# Substitutions in a minibinder against a YbhB/YbcL family protein

The target was a YbhB/YbcL family Raf kinase inhibitor-like protein from a Dependentiae bacterium.

Target sequence: MLAATSCSVDAFRRRGYKKGTKAKTVTTFVLQSSAFARNGDIPEEYTCDGRDVSPPLRWENVPKETKSFALLCEDPDAVGGKVWVHWVLFNIPANVRDLSADVQASSIGAVEGTTSWRATKYGGPCPPLKKHRYVFTVYALNVPKLQLTTAAKHSALKRAMKEHTLGKAVLIGRYQRPKNRAEKSR

Starting minibinder: MTKEENEKFLTKLLLAVIALLMATKSPHKKKIYKKQIRQIATFLIASINGGGGDDDDFDFSFD

All structures and binding effects described here were computed, not measured.

## Step 1: G53F

G53, in the binder's C-terminal loop, only grazed the target's K82. With phenylalanine there, the design came out behind in the prediction. The variant could not be placed reliably on the target, so the cause was unclear, though the loop may have needed glycine's flexibility.

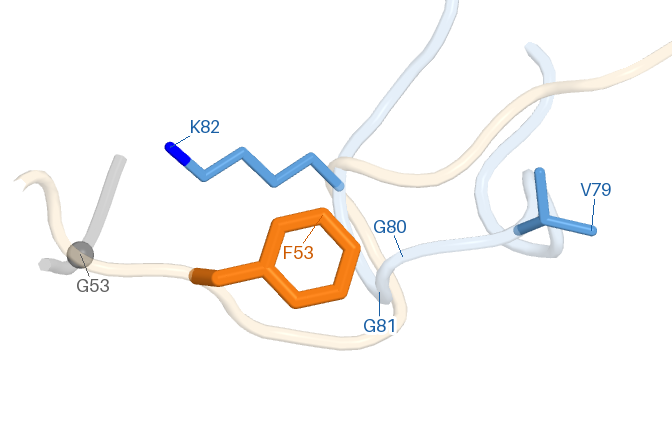
G53F is overlaid on the earlier pose near the target's V79, G80, G81 and K82, with the old side chain gray, the new one orange and target residues blue. These views use one predicted model apiece and draw its polar contacts as dashes; the description keeps to bonds found in a majority of the models.

## Step 2: K29N and I32R

On the binder's second helix, K29 lay against the target's E183, and I32 against its C48, D49 and R177. The pair of substitutions ranked worse than the parent sequence, and its binding mode was uncertain. Replacing a compact hydrophobic side chain with a positive one beside the target's R177 was a plausible cost, but neither change was tested alone.

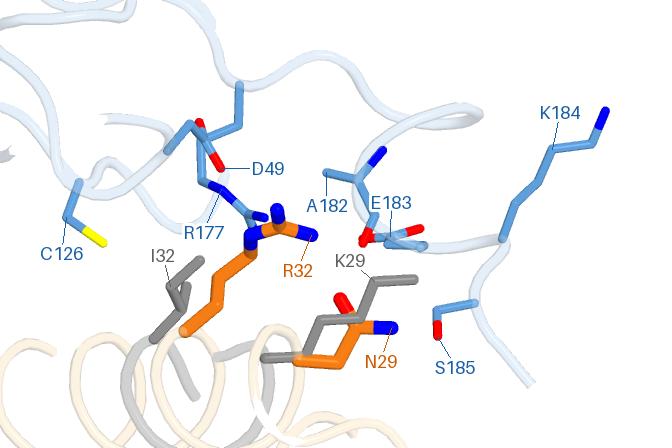
I32R and K29N are overlaid on the earlier pose, with target residues including D49, R177 and E183.

## Step 3: L20F and K35T

L20, on the first helix, had no lasting contact with the target, whereas K35, on the second, formed a salt bridge with the target's D52 and leaned on its W117. The result was a predicted loss, with no dependable arrangement of the complex. Threonine is short and uncharged, so the missing salt bridge was a suspect, although L20F could also have contributed.

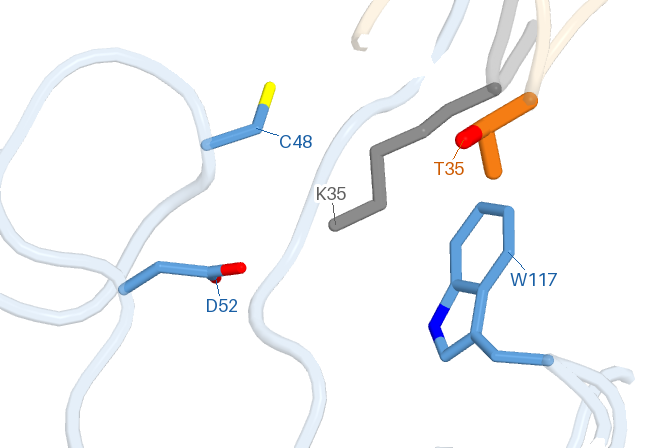
K35T is superimposed on the earlier pose beside the target's C48, D52 and W117.

## Step 4: K35G

Here the same lysine, with its contacts to the target's D52 and W117, was changed alone. The glycine variant was expected to be a weaker binder, and its placement was unresolved. Lysine probably served twice over, offering its charged tip to the aspartate and its aliphatic stem to the tryptophan. Glycine supplies neither and also tends to destabilize helices.

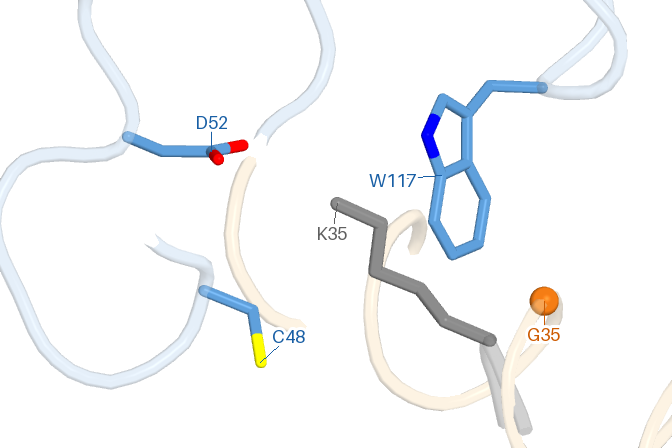
K35G is shown with the target's C48, D52 and W117.

## Step 5: K35Y and T42S

Tyrosine replaced the salt-bridging K35, while serine replaced T42, which rested on the target's strand residue W84 two helical turns along. This design ranked worse and yielded no trustworthy complex. Like threonine and glycine, tyrosine lacks the charge to pair with the target's D52, a possible common explanation. The cost of removing T42's methyl group could not be separated out.

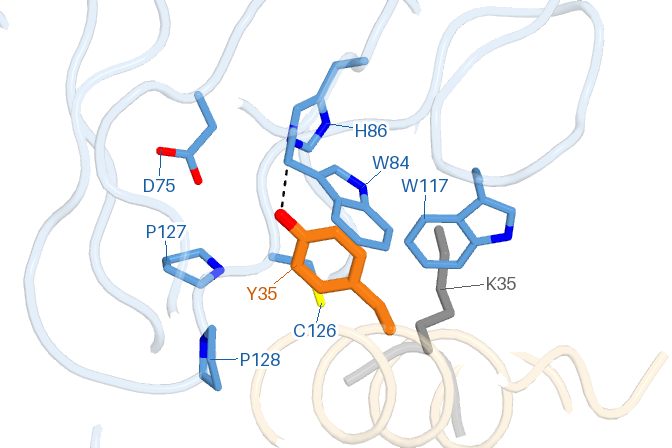
K35Y is shown among target residues including W84, W117 and P128.

## Step 6: H28K and R38F

Near the start of the second helix, H28 touched the target's D49 and hydrogen-bonded to its C48 backbone. Further along, R38 sat close to a like charge, the target's R118. Together the substitutions gave a large predicted gain, and this design became the parent sequence.

K28 remained against the target's D49 and now bonded to that residue's backbone. F38 settled against the target's W84, W117 and R118. Exchanging charge repulsion for an aromatic ring beside tryptophans was an attractive explanation, though this step alone could not divide the credit.

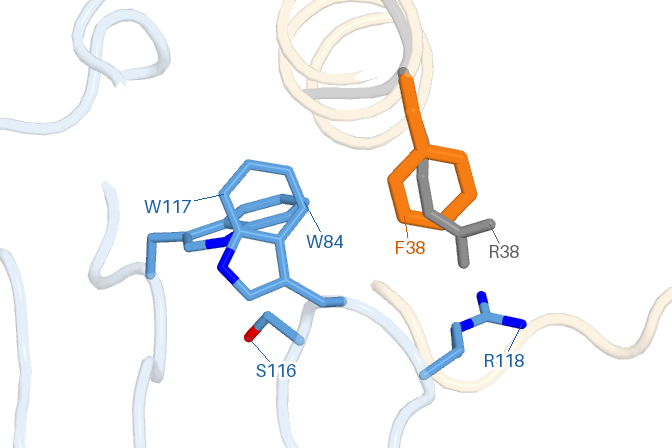
R38F is shown with the target's W84, S116, W117 and R118.

## Step 7: T42K

T42 still rested on the target's W84. Lysine put the design far behind in the prediction, leaving its position on the target in doubt. A long, charged side chain may have fitted poorly against the indole ring, and it could have brought positive charge back toward the target's R118.

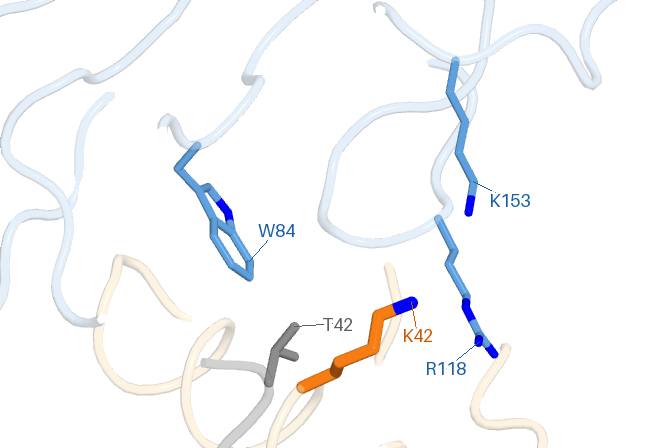
T42K is shown near the target's W84, R118 and K153.

## Step 8: Q36K

Q36, in the middle of the second helix, hydrogen-bonded to the target's backbone at C126 and P127 and fitted against its C126 and P128. The substitution brought a large predicted loss, and no convincing binding mode emerged. Glutamine's neutral amide can both donate and accept hydrogen bonds. Lysine probably could not reproduce that geometry and would have placed a charge against a proline-rich loop.

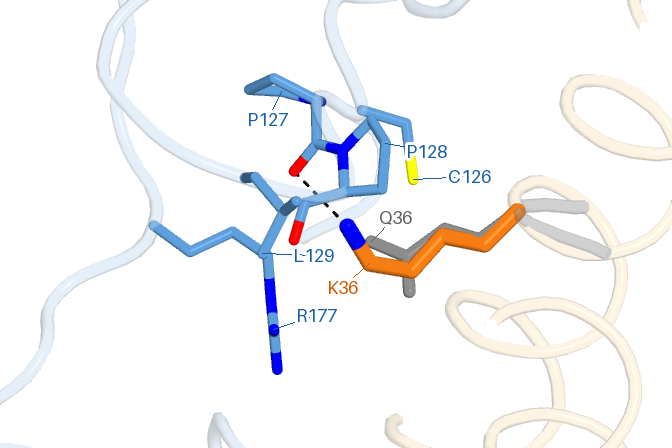
Q36K is shown beside the target's C126, P127, P128, L129 and R177.

## Step 9: F38W

F38 lay against the target's W84, W117 and R118. Enlarging it to tryptophan made the design rank worse. W38 kept those neighbors and added a hydrogen bond to the target's S116 backbone, so the contacts did not explain the loss. The larger ring may simply have fitted less comfortably.

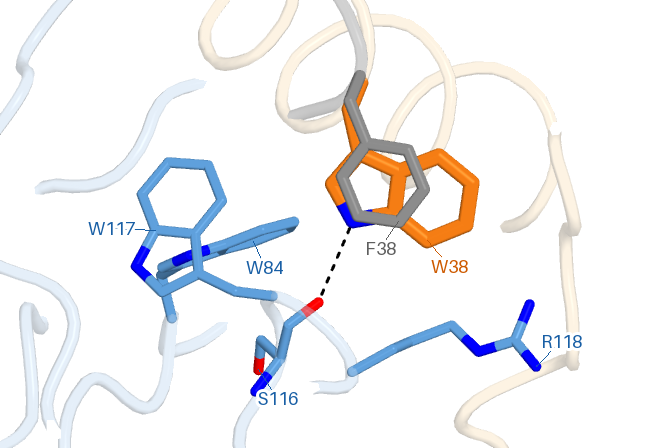
F38W is shown with the target's W84, S116, W117 and R118.

## Step 10: F43Q

Late in the second helix, F43 covered the target's A78, V79, G80, K82 and W84. The glutamine variant came out ahead in the prediction and was carried forward as the parent sequence.

Q43 stayed against the target's V79, K82 and W84 and hydrogen-bonded to the backbone at V79 and K82. The binder's N6, on the first helix, also gained a bond to the target's G80 backbone. This loop apparently offered backbone groups that an amide could satisfy and a phenyl ring could not.

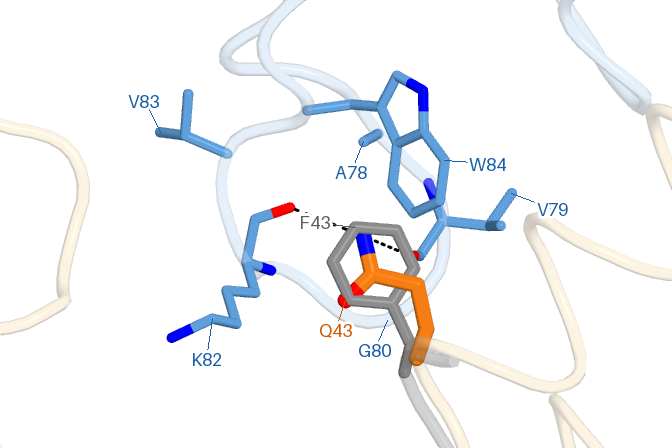
F43Q is shown with target residues including V79, G80, K82 and W84.

## Step 11: K29Y

In the current parent sequence, K29 had no persistent contact with the target. Tyrosine left the prediction essentially unchanged, and lysine was retained. Y29 only brushed the target's R177 and E183, suggesting that the position was too peripheral for a ring to add much.

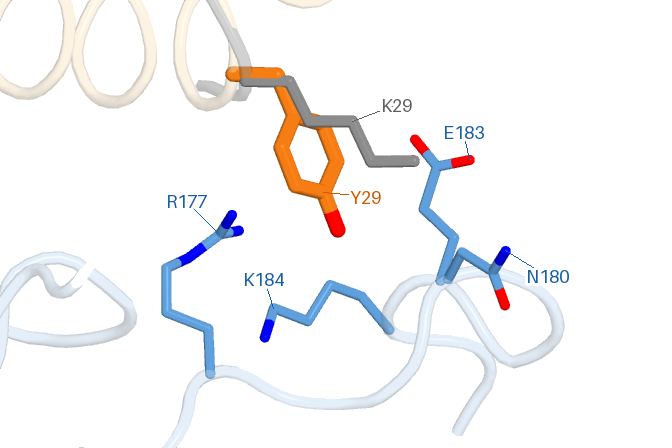
K29Y is shown near the target's R177, N180, E183 and K184.

## Step 12: S47H and G53I

Neither S47, near the end of the second helix, nor G53, in the following loop, engaged the target consistently. The double variant was expected to be a much weaker binder and could not be positioned with any certainty. Lost contacts offered no explanation. Added bulk might have disturbed the helix end or the loop.

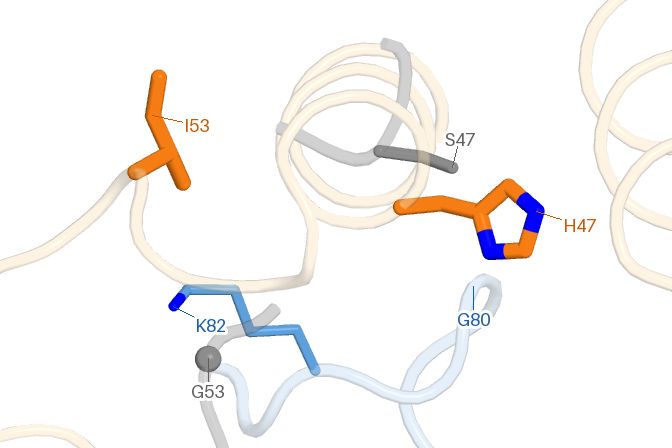
G53I and S47H are overlaid on the earlier pose near the target's G80 and K82.

## Step 13: F38I

Isoleucine replaced the phenyl ring that spanned the target's W84, W117 and R118. A predicted loss followed. Of these partners, I38 kept only W117. Taken with the tryptophan result, this suggested that shape mattered as well as hydrophobicity, with phenylalanine the best fit among the side chains tried.

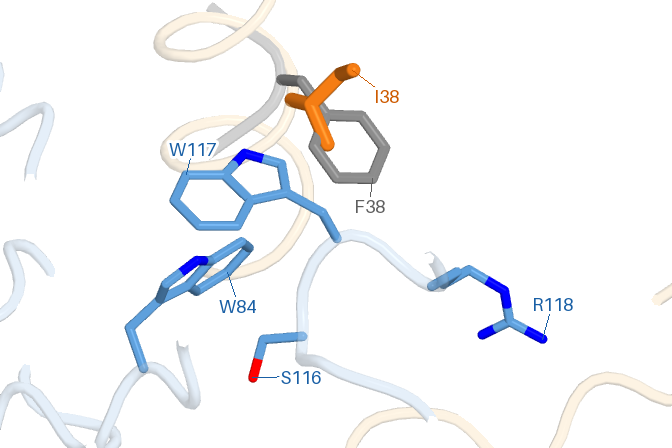
F38I is shown with the target's W84, S116, W117 and R118.

## Step 14: G53I and D59S

G53 and D59 both lay in the binder's C-terminal loop, without stable target contacts. The design ranked far worse than the parent sequence. Neither new residue engaged the target, yet the binder shifted position, pointing to an indirect effect. Every design that replaced G53 had fallen behind, consistent with a need for flexibility, but the share due to D59S was unknown.

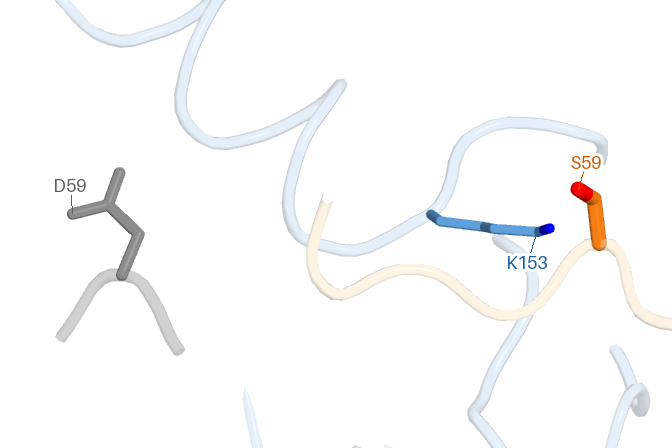
D59S is shown near the target's K153, with the earlier binder superimposed on the new pose.

## Step 15: K28H

This substitution restored the original histidine where K28 touched the target's D49 and bonded to its backbone. The prediction was about level, and K28 stayed. H28 made the same contacts as lysine. Because the reversion made little difference, R38F most likely accounted for the gain in step 6.

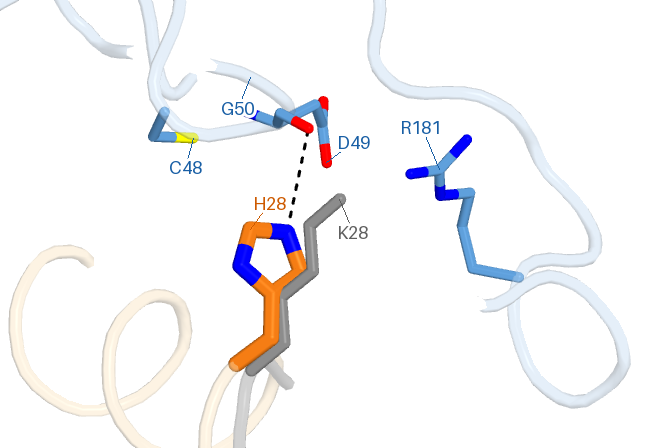
K28H is shown with the target's C48, D49, G50 and R181.

## The final design

The best design came from step 10 and carried H28K, R38F and F43Q. It ranked far better than the starting minibinder, and its interface was predicted with confidence.

Final sequence: MTKEENEKFLTKLLLAVIALLMATKSPKKKKIYKKQIFQIATQLIASINGGGGDDDDFDFSFD

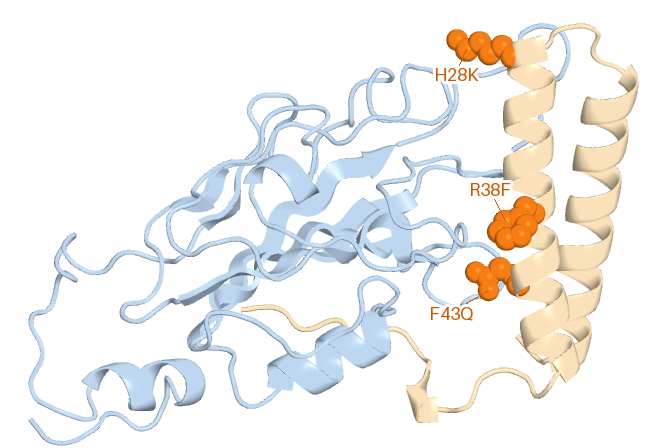
The whole final complex is shown with the target pale blue, the binder pale orange and side chains that differ from the start as orange spheres.

## What this target wants from a binder

The predictions favored an interface carried mainly by the binder's second helix. They preferred phenylalanine at 38, against the target's W84, W117 and R118, and lysine at 35, paired with its D52. Glutamines at 36 and 43 suited the backbone of the target's loops, and threonine at 42 was preferred to lysine beside its W84. Position 28 accepted lysine or histidine, and 29 accepted lysine or tyrosine.

Hydrophobic residues completed the modelled interface: the binder's F9, L10, L13 and I40 around the target's V79, P128 and L129, and I32 by its C48. None was changed alone, so their individual importance remained untested.

The predictions argued against positive charge at binder positions 36, 38 and 42, against removing K35, and against tryptophan or isoleucine in place of F38. They also disfavored bulky replacements for G53, even though it scarcely met the target.